Student: The target is a DNA-binding MltR family transcriptional regulator from Enterobacterales.

Target sequence: MTVFTEDQVLEMLSGQTNLNDFLHAANAILLSGIKQFLPHLFINNDEDIREFAVKPLLAKSGPLDSIDVSLRLIYALGKIKKPVYADILLFSQLDEHLKAGAEIVEFHEETAYEFIQNLSCVTDNTLMFQSVEKMKFAGFETFSKARYGNLVRTALSLAVTDLLKELTYECDADH

Starting binder: MRETLELSTEVPEEQRPLGEEARRLARRVEDGAPDAEESARELVRTLRFLVFFNEAAEELLPELKREIGEALRRN

A model of the two together, with the target as the first chain:
Amino acid sequence: MTVFTEDQVLEMLSGQTNLNDFLHAANAILLSGIKQFLPHLFINNDEDIREFAVKPLLAKSGPLDSIDVSLRLIYALGKIKKPVYADILLFSQLDEHLKAGAEIVEFHEETAYEFIQNLSCVTDNTLMFQSVEKMKFAGFETFSKARYGNLVRTALSLAVTDLLKELTYECDADH
Amino acid sequence: MRETLELSTEVPEEQRPLGEEARRLARRVEDGAPDAEESARELVRTLRFLVFFNEAAEELLPELKREIGEALRRN
Repeated sequence: MTVFTEDQVLEMLSGQTNLNDFLHAANAILLSGIKQFLPHLFINNDEDIREFAVKPLLAKSGPLDSIDVSLRLIYALGKIKKPVYADILLFSQLDEHLKAGAEIVEFHEETAYEFIQNLSCVTDNTLMFQSVEKMKFAGFETFSKARYGNLVRTALSLAVTDLLKELTYECDADH
Repeated sequence: MRETLELSTEVPEEQRPLGEEARRLARRVEDGAPDAEESARELVRTLRFLVFFNEAAEELLPELKREIGEALRRN
């Protein structure tokens, strides 16, 4: 299994009908991207090290099978910038928060809008953020709750693709 | 691509900057600018967002994606 394409990510996320399920899927996608990126941080190519140390660290239920731990390592090594780190962490934190609660959160609800307001990858995209605000504040007489919810889901889906792009390892062709 | 793009970017006045950005990105792609590949990615993303303000654009998106890819290959 390899890195998801942008279209695959968008298709996977378009099927999520509420924020809870969306965040669960999004965080699985982000963790997969992190786990594809992490091996490139280990400079030793020794087969025994890869098999007996790196592989167990990245394995299911291993210590790096966690967004929080893996993300801090990547950030501490200078491989992602602070806004990217903060945004991915927010996705992980809200997913954990919603898992602990009993309530299903819909995309049109205030919780989803507040989440968008805290994402740098969305708010720094002025056209995207302003479009979400304009539809929200135009009122549901002008745009239905369902249409607004789908806009919110699309904005969050595009945010996930942006964050995944920041986790893409790039090999210098001149090495 | 121009005629299909114009139909897809006909949005309410308050969303006109979104349509203008899509047209700017399309010109970068067609002209083979140094950032044409990134512009094409951003264009498709912008069009995915525009469908919520122009329902006709949803039907046109697959054709536009194909035309964008063809424009990239020409340059």

Tutor: Every structure here is a computed model of binder and target, and every outcome is predicted rather than measured.

Student: What happens with R45Q and F49M in the binder?

Tutor: Arg45 forms salt bridges with the target's Glu6 and Asp162 and lies against Leu158, hydrogen-bonding to its backbone. Phe49 touches target Met128, Ser131, Val132, Leu151 and Ala155. Computed binding goes up, and this variant becomes the parent sequence. Gln45 stays against Leu158 and hydrogen-bonds to Asp162, while Met49 meets Met128, Leu151 and Leu158. Flexible methionine may fit this hydrophobic patch better, though either mutation could be responsible.

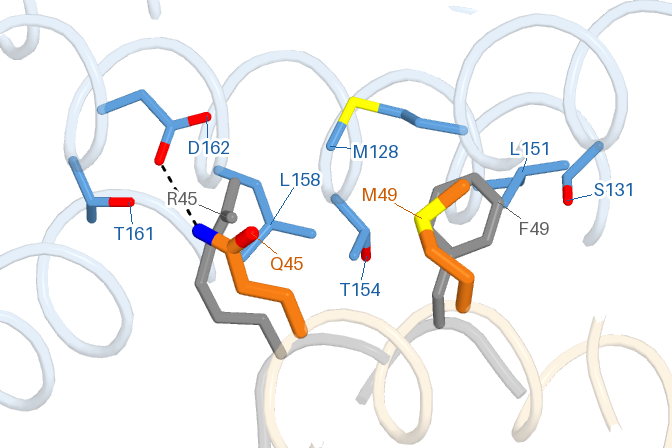
F49M and R45Q near target Met128, Leu158 and Asp162, with old side chains gray, new ones orange and target residues blue. These views use one predicted model apiece and draw its polar contacts as dashes; a bond that most other predictions lack is treated as absent in the text.

Student: What about R48K and K65R?

Tutor: Both original residues pair with the target's Asp7, and Arg48 also rests on its Leu10. Predicted affinity is much lower, with no reliable placement of the binder. The charges are preserved, so side-chain shape or reach may matter here.

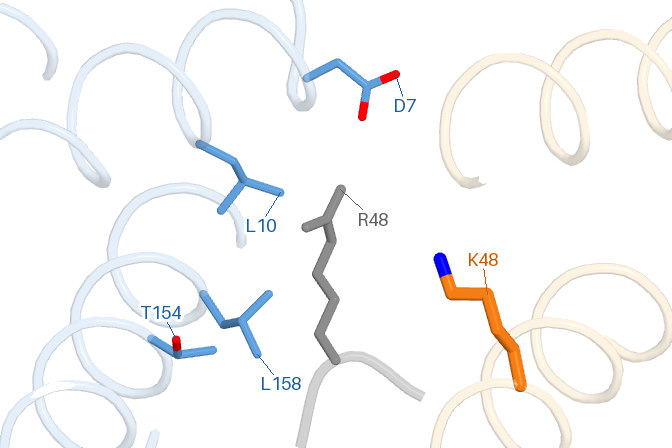
R48K overlaid on the parent's pose, near target Asp7 and Leu10.

Student: And L18Q, E38R, R41H and F53Y together?

Tutor: Leu18 grazes target Leu127 and Ser131, and Glu38 has no lasting contact. Arg41 bridges to target Glu6 and Asp162 and touches Lys165, while Phe53 sits against target Ser131, Met135 and Phe143. This variant is expected to be a far weaker binder, and its position is uncertain. Losing the arginine's salt bridges is one plausible cause.

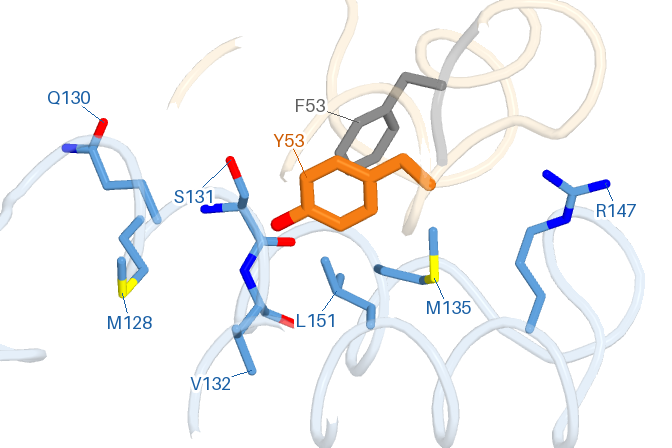
F53Y overlaid on the parent's pose, near target Ser131 and Met135.

Student: Suppose F53Y comes with R48Y instead?

Tutor: Phe53 has those same neighbors, and Arg48 contacts target Asp7 and Leu10. Predicted affinity is higher, so both mutations enter the parent sequence. Tyr48 gives up the salt bridge but stays on Leu10, and Tyr53 keeps the old packing while adding a hydrogen bond to Ser131's backbone. Binder Glu55 loses its salt bridge to target Arg147. An aromatic ring may suit the leucine, or the new bond may help.

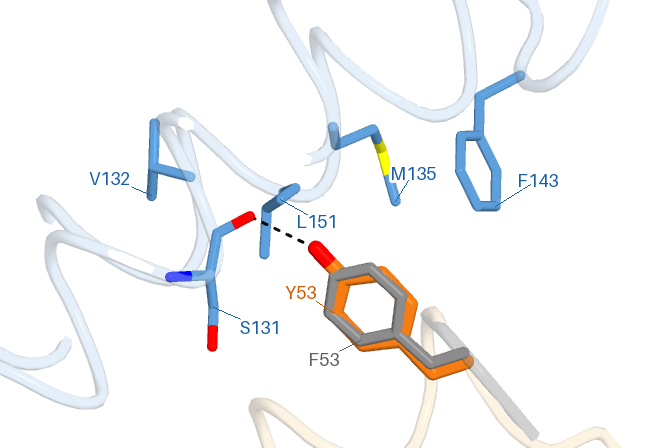
F53Y beside target Ser131, Met135 and Phe143.

Student: What do E37P and E55P do?

Tutor: Neither glutamate, in the binder's third and fourth helices respectively, now holds on to the target. Computed binding is essentially unchanged, and the parent sequence stays. The prolines make no stable contact either. Proline often disrupts helices, but seems tolerated here.

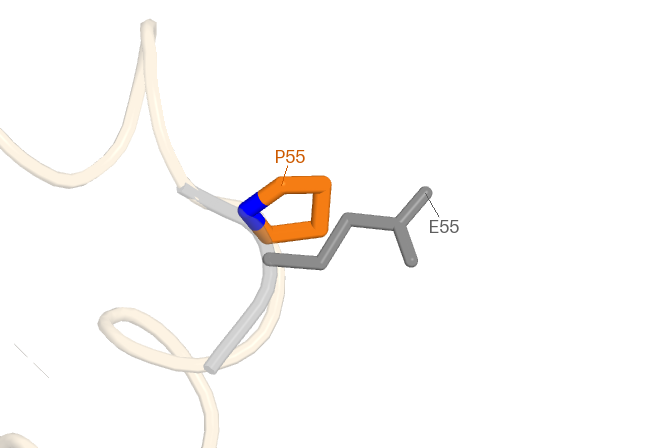
E55P, with no target residue near enough to draw.

Student: How about F52H with N54S?

Tutor: Phe52 lies against target Asn150, Leu151 and Thr154, and its backbone hydrogen-bonds to Arg147. Asn54, in a binder loop, has no regular partner. Computed binding drops sharply, leaving no dependable pose. The smaller ring might lose packing, or the loop might need its asparagine.

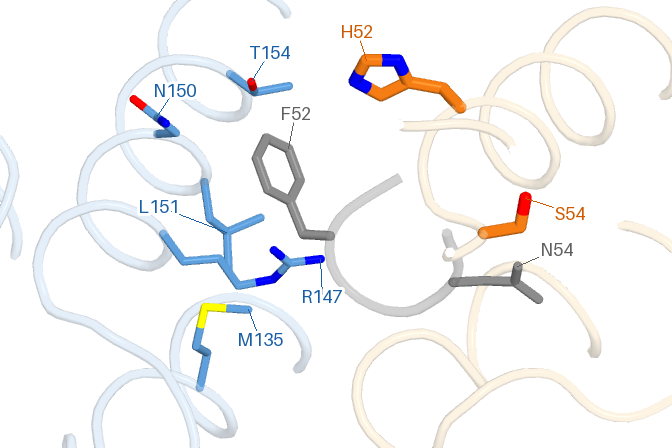
F52H and N54S overlaid on the parent's pose, near target Asn150, Leu151 and Thr154.

Student: And R41E with F52Y?

Tutor: Arg41 pairs with target Glu6 and Asp162, and Phe52 covers the patch around target Leu151. A much weaker binder is expected, and no clear arrangement emerges. Glutamate would face acidic residues, so repulsion is a likely reason, although tyrosine's hydroxyl could also interfere.

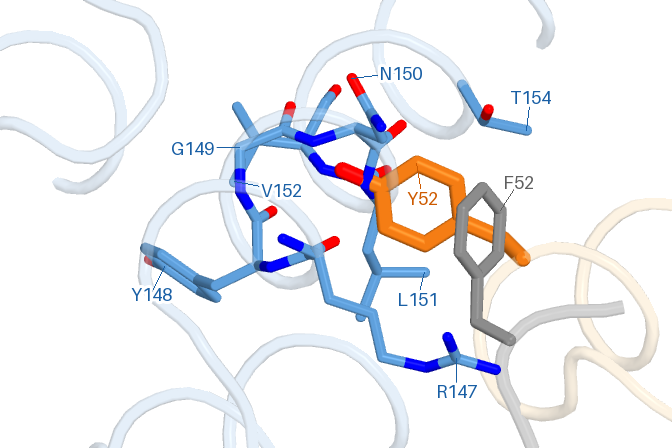
F52Y overlaid on the parent's pose, near target Arg147, Asn150, Leu151 and Thr154.

Student: What follows from G19Y and Y53M?

Tutor: Gly19, in the second helix, has no consistent contact, whereas Tyr53 engages target Ser131, Met135 and Phe143. Predicted affinity is far lower, and the binder cannot be placed with confidence. Position 53 may need a ring, or a bulky residue at 19 may crowd the binder's fold.

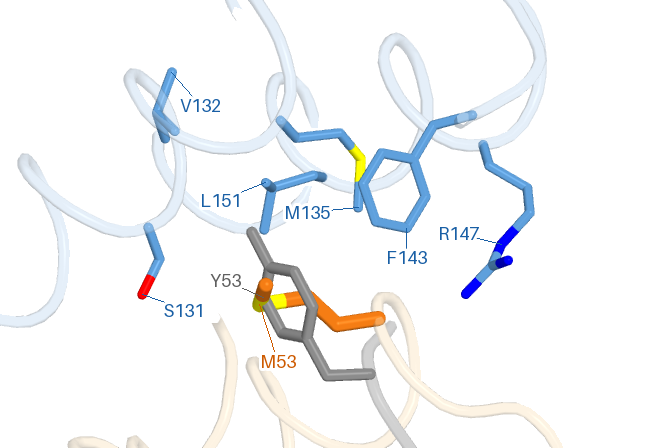
Y53M near target Ser131, Met135 and Phe143.

Student: What if R41H is paired with L50I?

Tutor: Arg41 again holds target Glu6 and Asp162, while Leu50 makes no steady contact. Computed binding goes down steeply, without a trustworthy pose. Histidine is shorter and mostly uncharged, so it probably cannot sustain those salt bridges, though an effect of Ile50 remains possible.

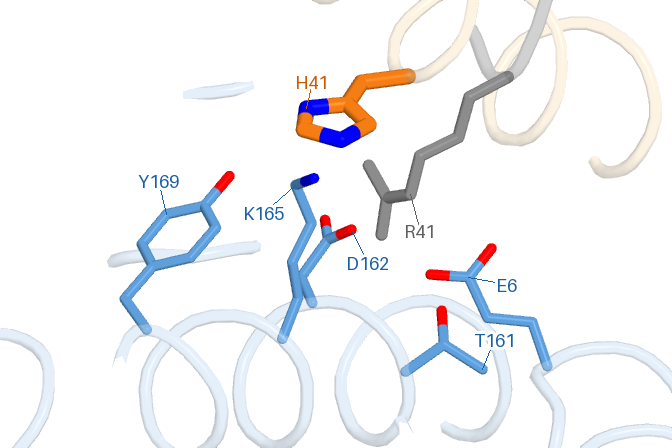
R41H overlaid on the parent's pose, near target Glu6, Asp162 and Lys165.

Student: How does the variant with A40G, F52H, Y53F and L60A fare?

Tutor: Ala40 and Leu60 lack stable target contacts. Phe52 rests on target Asn150, Leu151 and Thr154, and Tyr53 bonds to the backbone of target Ser131. It is expected to be a stronger binder and becomes the parent sequence. His52 retains the packing and hydrogen-bonds to Thr154, while Phe53 loses the hydroxyl's bond but also reaches Leu151. Histidine may suit this partly polar patch, and its earlier poor showing may reflect N54S or the neighboring Tyr53.

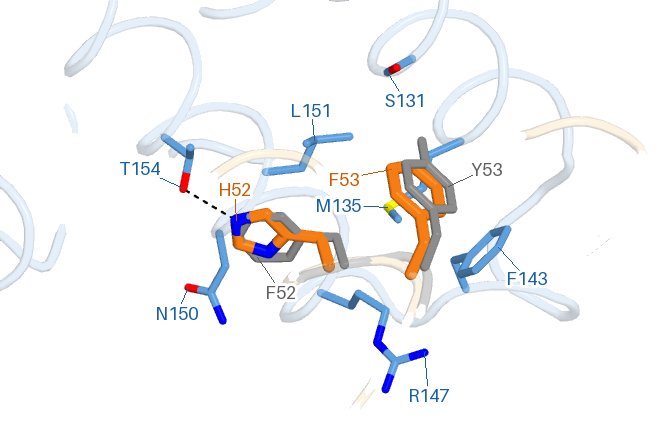
F52H and Y53F among target Ser131, Met135, Leu151 and Thr154.

Student: What about S8A with E55P?

Tutor: Neither Ser8, in the first helix, nor Glu55 keeps a contact with the target. Computed binding goes up, and both mutations are carried forward. The new residues also lack target partners, and binder Tyr48 loses a contact with target Leu158, so the interface doesn't explain the gain.

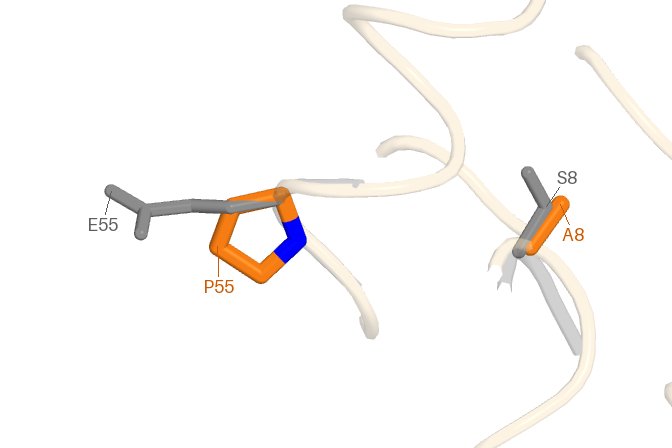
S8A and E55P, with no target residue close enough to show.

Student: And E14F, E21H, M49L and K65R?

Tutor: Glu14's backbone bonds to target Lys134, and Glu21 touches target Leu127. Met49 lies on target Met128, Leu151 and Leu158, and Lys65 pairs with target Asp7. Predicted affinity is lower. Most contacts survive, and Phe14 adds packing against target Lys134 and Phe143, but Leu49 misses Leu151. Binder Arg41 also sits near the like charge of target Lys165. Branched leucine may lack the reach of methionine.

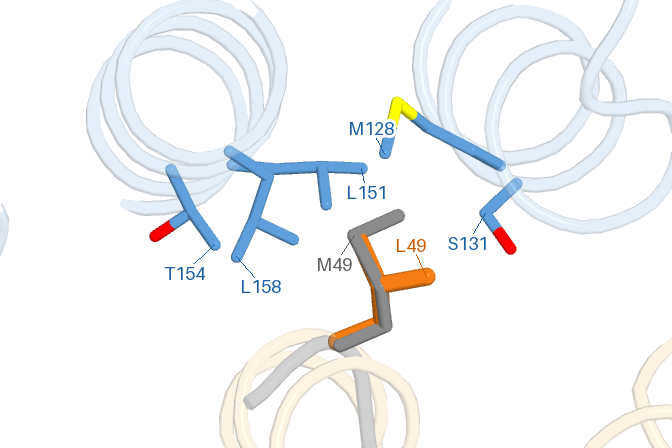
M49L beside target Met128, Leu151 and Leu158.

Student: What comes of E14R, R41E, M49Q and F53P?

Tutor: On the target, Lys134 is Glu14's partner, Glu6 and Asp162 are Arg41's, and the hydrophobic surface around Leu151 receives Met49 and Phe53. Computed binding falls a long way, and the model has no convincing pose. Charge reversal, lost hydrophobic packing and a proline in the main contact helix could each contribute.

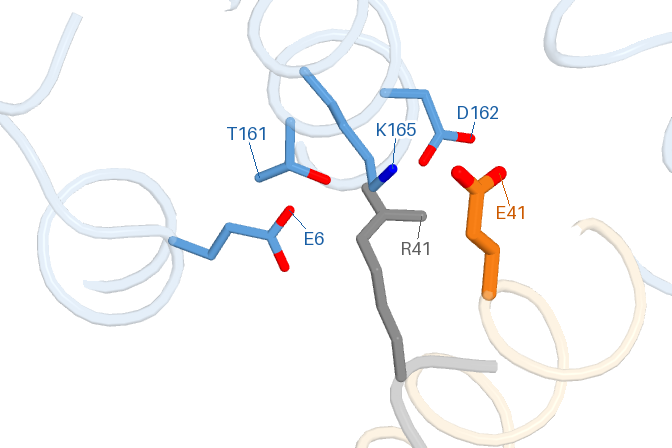
R41E overlaid on the parent's pose, near target Glu6, Asp162 and Lys165.

Student: How about Q45R, V51E, F53Y and K65F?

Tutor: Gln45 contacts target Leu158 and Asp162, Val51 has no steady partner, Phe53 occupies the patch by target Met135, and Lys65 pairs with target Asp7. The variant is expected to bind far more weakly. Arg45 gains a salt bridge to Asp162 and hydrogen bonds to target Thr161 and Leu158, and Tyr53 bonds to target Ser131. However, Glu51 only brushes target Arg147, and Phe65 loses Asp7. That lost salt bridge may outweigh the additions.

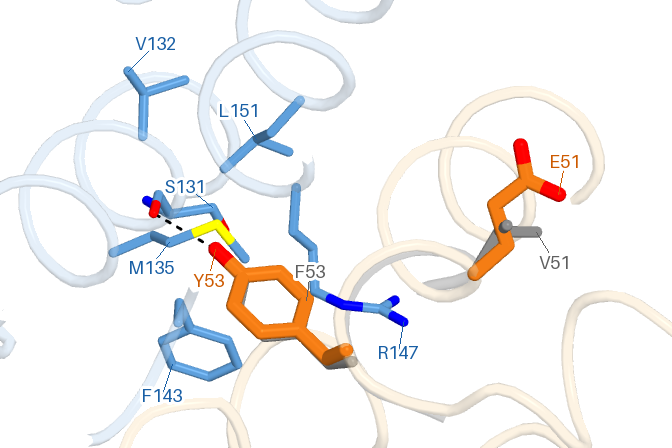
F53Y and V51E near target Ser131, Met135, Phe143 and Arg147.

Student: What do E21Q and F53L give?

Tutor: Glu21 leans on target Leu127, and Phe53 on target Ser131, Met135, Phe143 and Leu151. Computed binding goes down. Gln21 keeps its contact, but Leu53 scarcely reaches Met135. Losing the ring's broad surface is the likely cause, even though binder Gln15 picks up hydrogen bonds to Ser131.

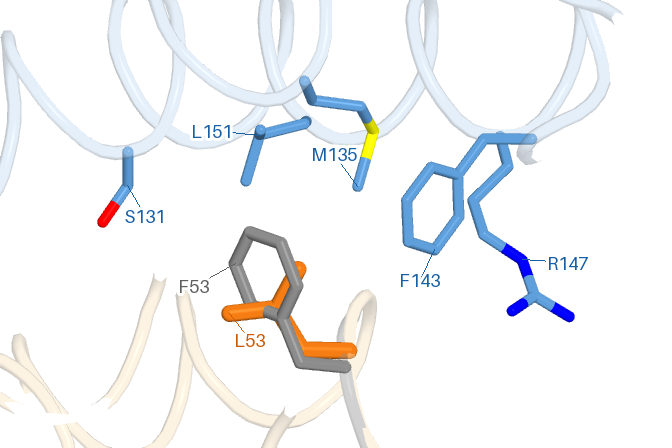
F53L near target Ser131, Met135, Phe143 and Leu151.

Student: And R41N, Y48L, M49L and K65H?

Tutor: Arg41 and Lys65 supply the salt bridges to target Glu6, Asp162 and Asp7. Tyr48 covers target Leu10, and Met49 spans target Met128, Leu151 and Leu158. Predicted affinity is much lower. Asn41 loses touch with the target, Leu48 and His65 make only glancing contact, and Leu49 again misses Leu151. These side chains seem too short to preserve the charge pairing and packing.

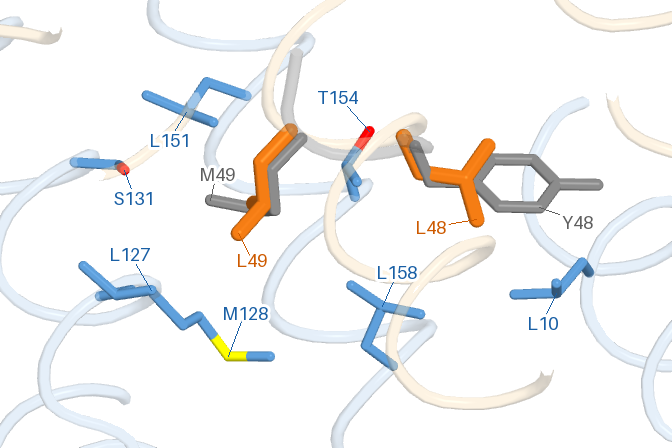
M49L and Y48L near target Leu10, Met128, Leu151 and Leu158.

Student: What happens with Q15Y and H52F?

Tutor: Gln15, in a loop, just skims target Lys134. His52 sits on target Asn150, Leu151 and Thr154, with a hydrogen bond to Thr154 and another from its backbone to Arg147. A weaker binder is expected. Tyr15 settles against target Lys134 and Phe143, but Phe52 keeps only the packing, and binder Phe53 loses Leu151. This suggests that histidine's polar contact is useful in this setting, although Tyr15 could share the blame.

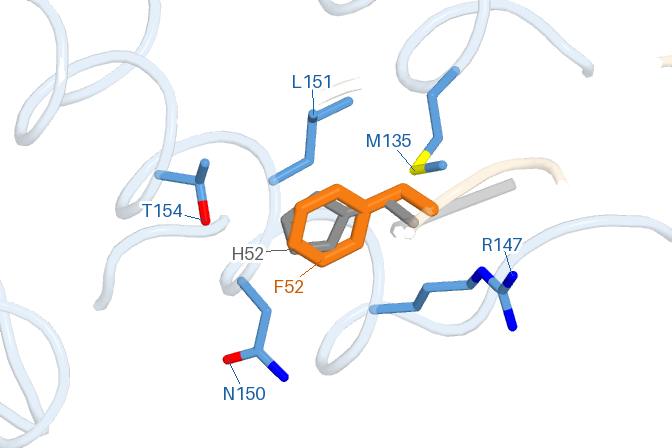
H52F beside target Arg147, Asn150, Leu151 and Thr154.

Student: Which design is best overall?

Tutor: It is the parent sequence carrying S8A, A40G, R45Q, R48Y, F49M, F52H, E55P and L60A. Its predicted affinity is far higher than the starting binder's, and its interface is modeled with confidence.

Final binder: MRETLELATEVPEEQRPLGEEARRLARRVEDGAPDAEESGRELVQTLYMLVHFNPAAEEALPELKREIGEALRRN

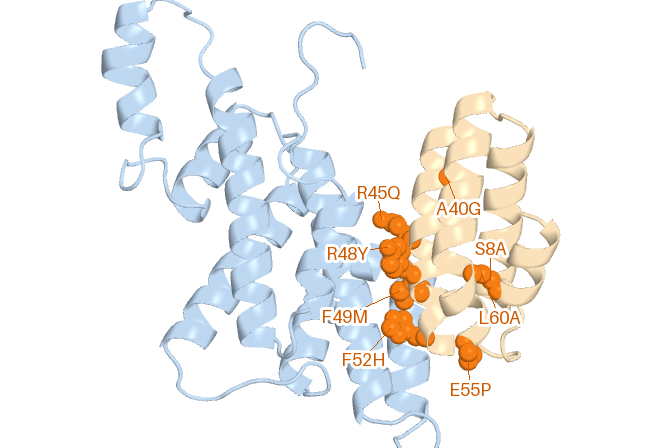
The final complex, with the target pale blue, the binder pale orange and side chains that differ from the start as orange spheres.

Student: So what does this target want from a binder?

Tutor: The predictions favor a third helix with a hydrophobic center and polar edges. At the center, they favor flexible Met49 across target Met128, Leu151 and Leu158, an aromatic ring at 53 against target Met135 and Phe143, and Tyr48 on target Leu10. Gln45 and His52 combine packing with hydrogen bonds to target Asp162 and Thr154, respectively. Long, positive side chains meet the target's acids: Arg41 reaches Glu6 and Asp162, and Lys65, from the fourth helix, reaches Asp7.

The predictions disfavor replacing Arg41 or Lys65, putting leucine or glutamine at 49, and removing the ring at 53. Extra contacts alone do not ensure higher computed binding. Because every variant combines mutations, each of these preferences is an inference, best supported where it recurs, as it does for Arg41.